# Fitting a nanobody to an FDX-ACB domain

This nanobody covers a patch of strands and loops, mixing charged and nonpolar side chains, on the FDX-ACB domain of the phenylalanine–tRNA ligase beta subunit from Prochlorococcus marinus. All structures and outcomes here are computed, so experiments might show something different.

Target sequence: PTVPYMERDIALIHSKKYSSLEIMGLIKKTGRPLLEKVELIDRYEGSSMPEDEISQAFRIRYRDAKKTLVEKDINPIHEKIRNALKEKIKAELR

Starting nanobody: QVQLQESGGGSVQAGGSLRLSCVASGSTSGISAIDWYRQAPGKQRELVAGIDSDGSTIYGDFVKGRFTISRDNAKNTVYLQMDSLKPEDTAVYYCAAWQTVRGHLLLKYWGHGTQVTVSS

The two are predicted to dock like this:
């Protein structure tokens, strides 16, 4: 039987010096064990943004093979991911 | 595109008050937050106050209850009431708006700034 997953999106603004692969790697590492996958779903770098910055959005899927997750299971790890992005990538999140 | 216009700046003696306004115009759908920042000469830009679309507020530590941020949704305007002003509050004050587009992407816009000068 297949246990349901939950999804959350993260949007961030960051320096172009950080690649999408670096950011996805940090998300994956920080999101263990509940993170099943992360995917880049949108990006923007245009005239409304500083020239050296980019906006990206990522979708994170959380799943536990043995348990149907609820929000209280995910919130701490999701916040840990947000904090890692702020600290290590110097990203702005809202 | 979102355009932001600050107003209400000027000169005041220490202990005085000013009220800043930030008016958002253009494609304003999806604005989720508007913040005030300030930058004094030779210093880094710092957060003064912010207000989310649900009315939640944040303040920089230096504010210590002297400033109040508020919003008038009907006018797409955010206000910063500044009381008990000190000479160290002298700076250019900028508003910034955060916009969610396509349901998930985050953009940020800046106003042009308004000068606040507090004399002793």
């Amino acid at each position: 039987p297949t246990v349901p997953y939950m999804e959350r999106d993260i949007a961030l603004i960051h320096s172009k010096k950080y690649s999408s692969l670096e950011i996805m790697g940090l998300i994956k590492k920080t999101g263990r064990p509940l993170l099943e996958k992360v995917e880049l779903i949108d990006r923007y770098e245009g005239s409304s943004m500083p020239e050296d910055e980019i906006s990206q959005a990522f979708r994170i899927r959380y799943r536990d093979a043995k348990k149907t997750l609820v929000e209280k299971d995910i919130n701490p790890i999701h916040e840990k991911i947000r904090n890692a992005l702020k600290e290590k990538i110097k990203a702005e999140l809202r | 595109q979102v355009q932001l216009q600050e107003s209400g700046g000027g000169s005041v003696q220490a202990g005085g008050s000013l009220r800043l306004s930030c008016v958002a115009s253009g494609s304003t759908s999806g604005i989720s937050a508007i913040d005030w920042y300030r930058q004094a000469p030779g210093k880094q830009r710092e957060l003064v106050a912010g207000i989310d679309s649900d009315g939640s507020t944040i303040y920089g530590d230096f504010v210590k209850g002297r400033f109040t941020i508020s919003r008038d949704n009907a006018k797409n305007t955010v206000y910063l009431q500044m009381d008990s002003l000190k000479p160290e509050d002298t700076a250019v004050y900028y508003c910034a708006a955060w916009q969610t587009v396509r349901g998930h992407l985050l953009l940020k816009y800046w106003g042009h700034g308004t000068q606040v000068t507090v004399s002793s």

Numbering is sequential along each chain, and residues are the nanobody's unless marked as the target's. Each candidate modifies the template, the best design so far.

## Candidate 1

Is the target predicted to be bound less tightly after p.Asp52Thr, p.Leu106Glu, p.Leu107Ser and p.Tyr109Trp? Asp52 forms a salt bridge with target Arg94, while the others, in CDR3, touch target Tyr44, Ser48, Met49, Ser55 and Arg94.

Yes, far less tightly, the prediction says. No reliable pose emerges; making both leucines polar may remove useful packing.

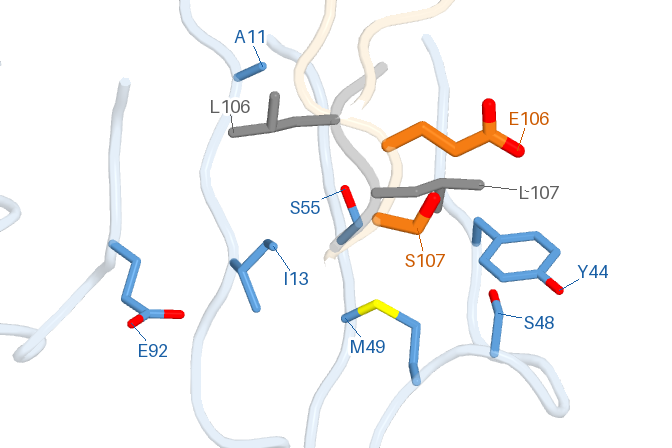
Changes p.Leu106Glu and p.Leu107Ser are overlaid on the template's pose near target Ile13 and Tyr44, with old side chains gray, new ones orange and target residues blue. These views use one predicted model apiece and draw its polar contacts as dashes; only those that persist from model to model count as bonds in the text.

## Candidate 2

Do p.Trp98Tyr and p.Val101Tyr lose or gain computed affinity? In CDR3, Trp98 rests against target Ile13, Glu92 and Arg94, while Val101 has no lasting contact.

They gain predicted affinity, and this becomes the template. Tyr98 keeps those neighbors and hydrogen-bonds to target Glu92, while Tyr101 reaches target Tyr44. Either addition could help.

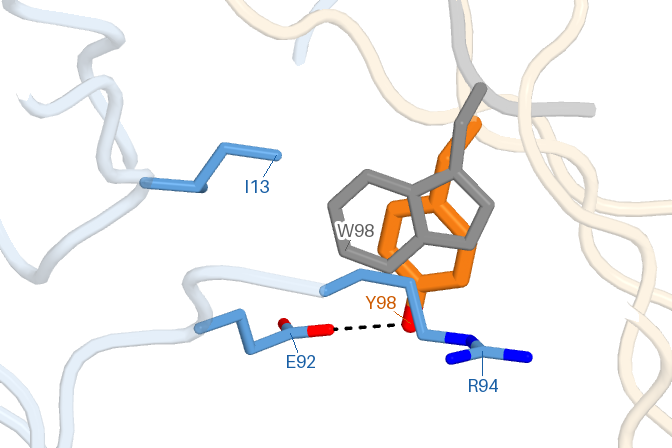
Change p.Trp98Tyr appears beside target Ile13, Glu92 and Arg94.

## Candidate 3

If the template acquired p.Gly50Asp, p.Asp52Glu, p.Leu105Met and p.Leu107Phe, which way would predicted binding move? In CDR2, Gly50 grazes target Arg94 and Asp52 pairs with it. Leu105 lies across the target's strands, and Leu107 meets target Tyr44 and Met49.

Sharply downward, as modelled. The pose is uncertain, but larger side chains may crowd the interface.

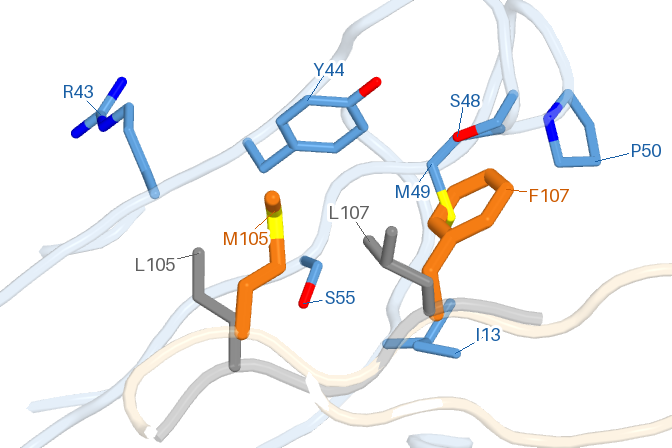
Changes p.Leu105Met and p.Leu107Phe are overlaid on the template's pose near target Tyr44, Met49 and Ser55.

## Candidate 4

Is modelled binding impaired by p.Gly50Glu and p.Tyr98Gln? Gly50 brushes target Arg94, and Tyr98 covers target Ile13, Glu92 and Arg94.

Yes, the predicted impairment is severe. Without a dependable pose, losing the ring and crowding position 50 are both plausible causes.

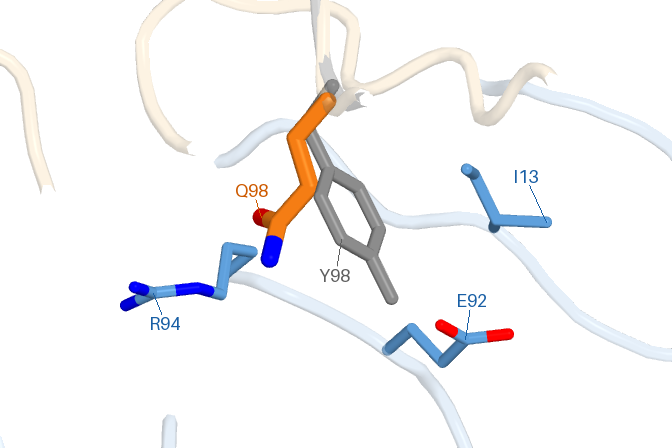
Change p.Tyr98Gln is overlaid on the template's pose near target Ile13, Glu92 and Arg94.

## Candidate 5

Is expected binding preserved, improved or reduced following p.Asp52Ser and p.Ile58Lys? Asp52 pairs with target Arg94, which Ile58, also in CDR2, only skims.

Predicted binding improves, and both changes carry forward. Ser52 hydrogen-bonds to target Arg94, and Lys58 leans against that arginine despite their like charges. These contacts do not readily explain the gain.

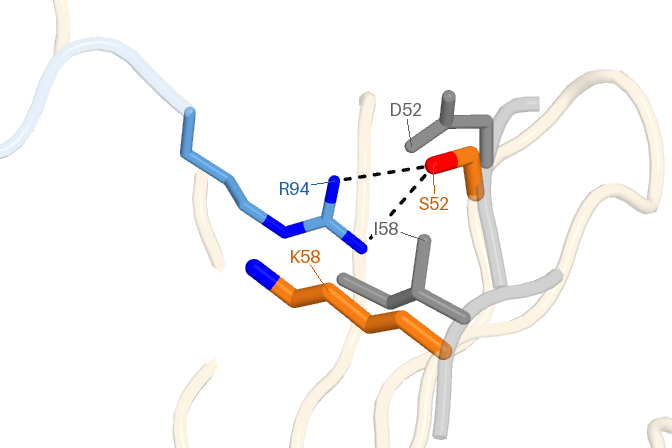
Changes p.Asp52Ser and p.Ile58Lys appear with target Arg94.

## Candidate 6

Does a candidate with p.Tyr98Lys and p.Leu105Phe retain, exceed or fall short of the template's computed binding? Tyr98 touches target Ile13, Glu92 and Arg94; Leu105 touches target Asp42, Arg43 and Ser55 through Ala57.

It is predicted to fall far short, with no trustworthy placement. Lysine may repel target Arg94, and phenylalanine may fit the strands poorly.

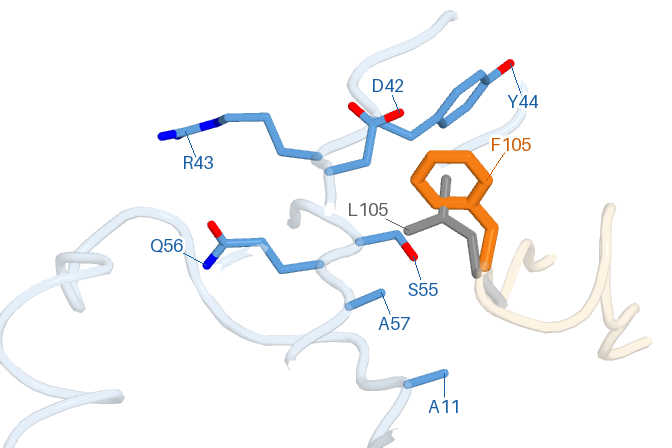
Change p.Leu105Phe appears near target Asp42, Arg43 and Ser55.

## Candidate 7

Is the hold expected to loosen after p.Asp35His, p.Gly50Trp, p.Leu107Val and p.Lys108Ala? Asp35 in CDR1 pairs with target Arg94, which Gly50 grazes. Leu107 meets target Tyr44 and Met49, and Lys108 bridges target Glu53 and Glu92.

Yes, the modelled hold is much looser. Val107 keeps its neighbors, but Trp50 finds no steady partner and the salt bridges from positions 35 and 108 vanish, probably a major cost.

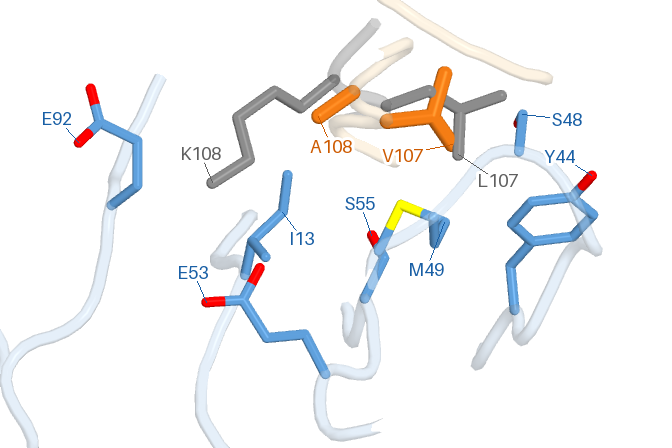
Changes p.Leu107Val and p.Lys108Ala appear with target Tyr44, Met49, Glu53 and Glu92.

## Candidate 8

Is modelled affinity lost or gained with p.Ile51Leu and p.Tyr98Asn? Ile51 in CDR2 scarcely reaches target Arg94, while Tyr98 lies against target Ile13, Glu92 and Arg94.

Much predicted affinity is lost. Asn98 still hydrogen-bonds to target Glu92, but the pose shifts and other contacts with target Arg94 disappear. That bond seemingly cannot replace a ring's packing.

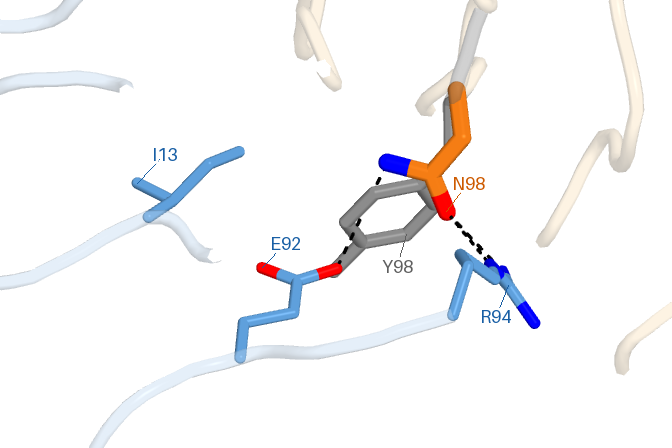
Change p.Tyr98Asn appears beside target Ile13, Glu92 and Arg94.

## Candidate 9

Where would computed binding go with p.Asp35Asn, p.Tyr98Phe, p.Arg102Glu and p.Lys108Pro? Tyr98 hydrogen-bonds to target Glu92. Asp35 pairs with target Arg94, Arg102 with target Asp42, and Lys108 with target Glu53 and Glu92.

Steeply downward, by prediction. No pose is convincing, perhaps because complementary charges are removed or reversed and proline constrains CDR3.

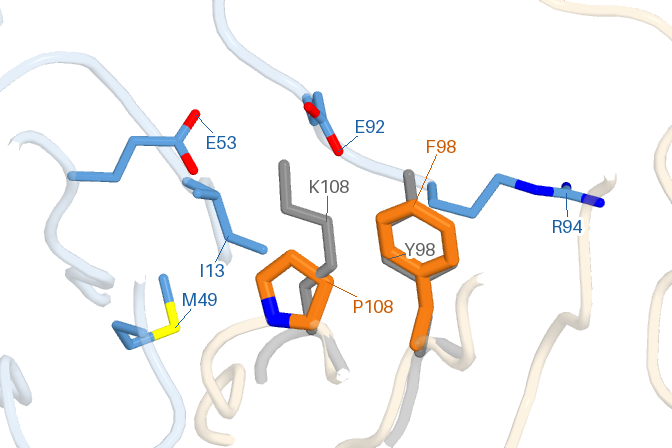
Changes p.Lys108Pro and p.Tyr98Phe are overlaid on the template's pose near target Glu53, Glu92 and Arg94.

## Candidate 10

Do p.Ser52Thr, p.Tyr98Phe, p.Tyr101Phe and p.Lys108Arg impair predicted binding? Ser52 and Tyr98 hydrogen-bond to target Arg94 and Glu92, respectively. Tyr101 meets target Tyr44, and Lys108 bridges target Glu53 and Glu92.

Not at all; computed binding is enhanced, making this the template. Both phenylalanines still touch the target and Arg108 keeps the bridges, though those hydrogen bonds go. Arg102 gains one to the backbone of target Arg43. Arginine's broader charged group may suit the glutamates, but no change is isolated.

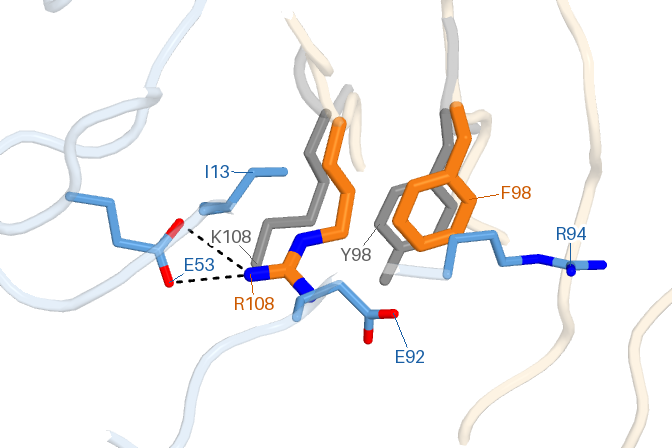
Changes p.Lys108Arg and p.Tyr98Phe appear with target Glu53, Glu92 and Arg94.

## Candidate 11

Do p.Ala33Pro, p.Phe98Ile, p.Leu105Ala and p.Arg108Tyr preserve, improve or reduce modelled binding? Ala33 in CDR1 and Phe98 touch target Arg94, Leu105 covers the target's strands, and Arg108 bridges target Glu53 and Glu92.

They greatly reduce expected binding. The placement is unresolved, though lost packing and lost charge are likely contributors.

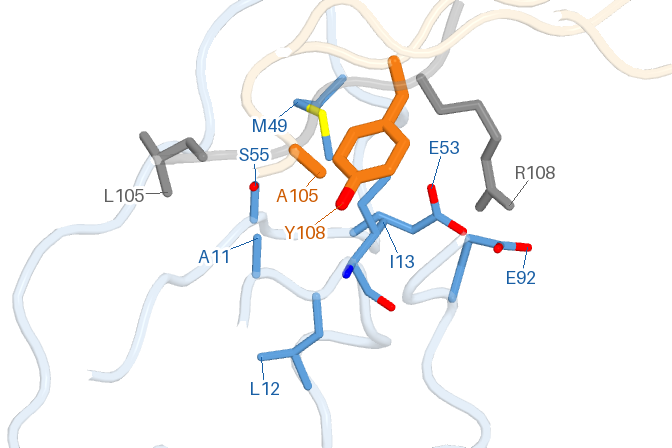
Changes p.Leu105Ala and p.Arg108Tyr are overlaid on the template's pose near target Glu53, Ser55 and Glu92.

## Candidate 12

With p.Leu105Phe and p.Arg108Lys, does expected binding match, exceed or trail the template's? Leu105 spans target Asp42, Arg43 and Ser55 through Ala57; Arg108 pairs with target Glu53 and Glu92.

It trails far behind in the prediction. Lys108 keeps the bridges, but Phe105 loses target Ser55 through Ala57 while gaining target Tyr44, and Arg102 loses its bonds to target Asp42 and Arg43. The bulky ring seems the likelier cause.

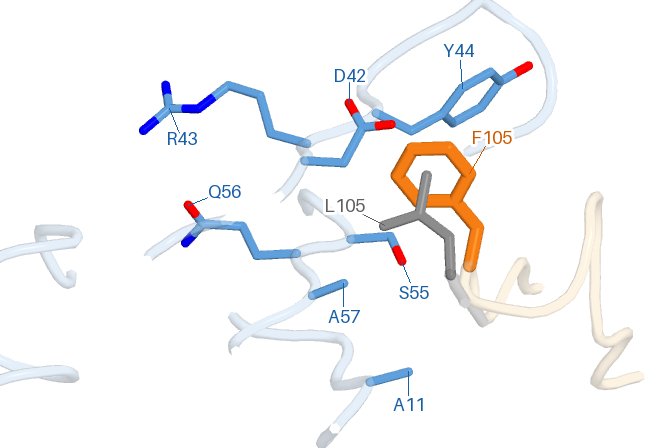
Change p.Leu105Phe appears near target Asp42, Arg43 and Tyr44.

## Candidate 13

Will predicted binding be weaker after p.Asp35Trp, p.Phe98Met, p.His104Arg and p.Leu107Asn? Asp35 and Phe98 engage target Arg94. His104 touches target Ile41 and Ala57 and hydrogen-bonds to target Asp42; Leu107 meets target Tyr44 and Met49.

Yes, far weaker, as computed. No credible pose results, possibly because charge and shape are disturbed across the site.

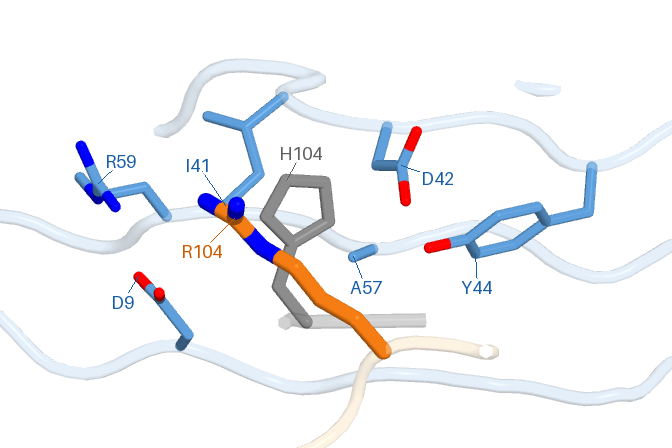
Change p.His104Arg is overlaid on the template's pose near target Ile41, Asp42 and Arg59.

## Candidate 14

Does computed affinity rise or fall with p.Thr52Ser, p.Asp54Gly, p.Ser56Thr and p.Phe101Tyr? In CDR2, Thr52 skims target Arg94, while Asp54 and Ser56 lack steady contacts. Phe101 meets target Tyr44.

Neither; predicted affinity is about level, and the template stays. Tyr101 keeps the ring contact, and the other positions probably engage too little for these changes to matter.

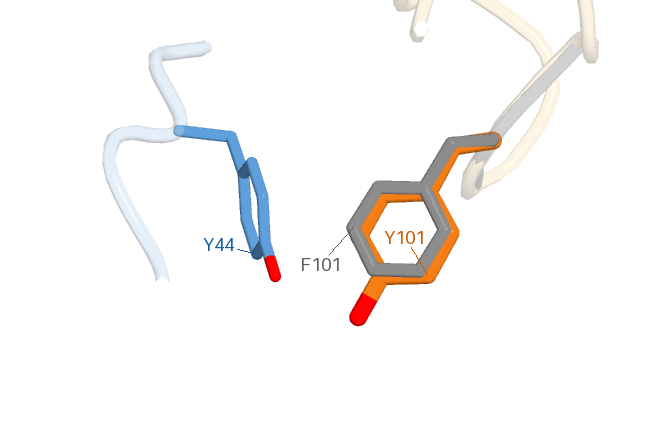
Change p.Phe101Tyr appears beside target Tyr44.

## Candidate 15

Suppose the template takes p.Ala33Val and p.Leu106Trp: which way is binding expected to move? Ala33 touches target Arg94. Leu106 touches target Ile13 and Leu93, and its backbone hydrogen-bonds to target Ser55.

Far downward, the model predicts. Trp106 keeps the backbone bond and contacts target Glu92 through Arg94. Thr100 gains a bond to that arginine, but Val33 and Asp35 lose it, suggesting that added bulk displaces CDR1.

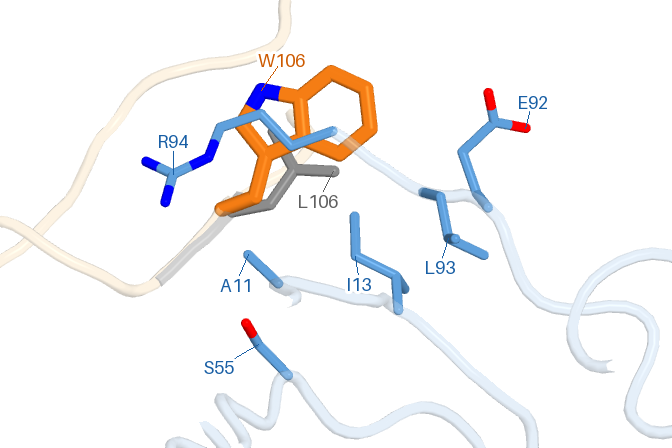
Change p.Leu106Trp appears with target Ser55, Glu92, Leu93 and Arg94.

## Candidate 16

Is modelled binding harmed by p.Lys58Asp, p.Arg102Val, p.His104Lys and p.Leu106Val? Lys58 lies near target Arg94, Arg102 and His104 bond to target Asp42, and Leu106 touches target Ile13, Ser55 and Leu93.

Yes, predicted binding suffers heavily. Lys104 pairs with target Asp9 and Val106 keeps its backbone bond, but Asp58 and Val102 lack partners. The new bridge probably cannot offset releasing target Asp42.

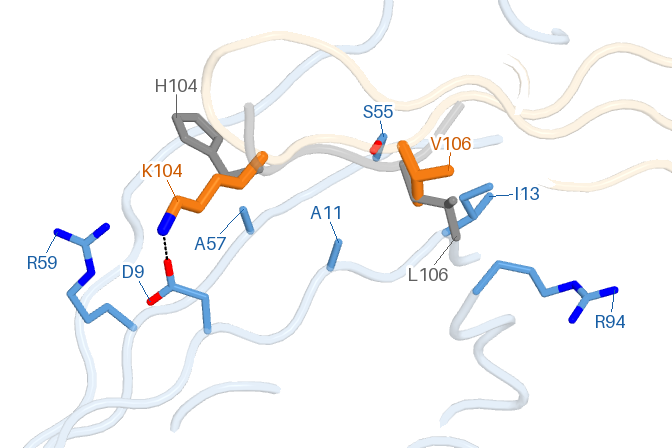
Changes p.Leu106Val and p.His104Lys appear with target Asp9, Ala11, Ile13 and Ser55.

## What this target wants

Candidate 10 is the best overall, predicted to bind far better than the start. It carries p.Asp52Thr, p.Ile58Lys, p.Trp98Phe, p.Val101Phe and p.Lys108Arg.

Final nanobody: QVQLQESGGGSVQAGGSLRLSCVASGSTSGISAIDWYRQAPGKQRELVAGITSDGSTKYGDFVKGRFTISRDNAKNTVYLQMDSLKPEDTAVYYCAAFQTFRGHLLLRYWGHGTQVTVSS

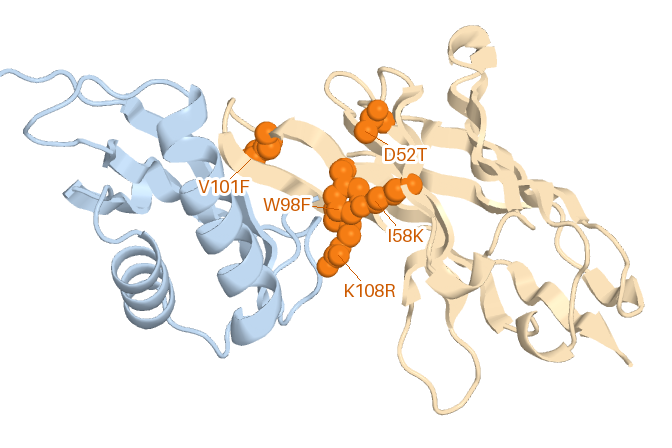
The final complex shows the target in pale blue and the nanobody in pale orange, with side chains that differ from the start as orange spheres.

The predictions favor an interface carried by CDR3, although grouped changes make each preference an inference. They favor aromatic rings at 98, against target Glu92 and Arg94, and at 101, against target Tyr44. Leucines suit 105 through 107, and His104 suits target Asp42.

They also favor matched charges: Asp35 for target Arg94, Arg102 for target Asp42, and arginine or lysine at 108 for target Glu53 and Glu92. Position 52 accepts serine or threonine and needs no charge.

The predictions argue against removing those salt bridges, enlarging Ala33 or Gly50, placing bulky rings at 105 or 106, or giving up the ring at 98.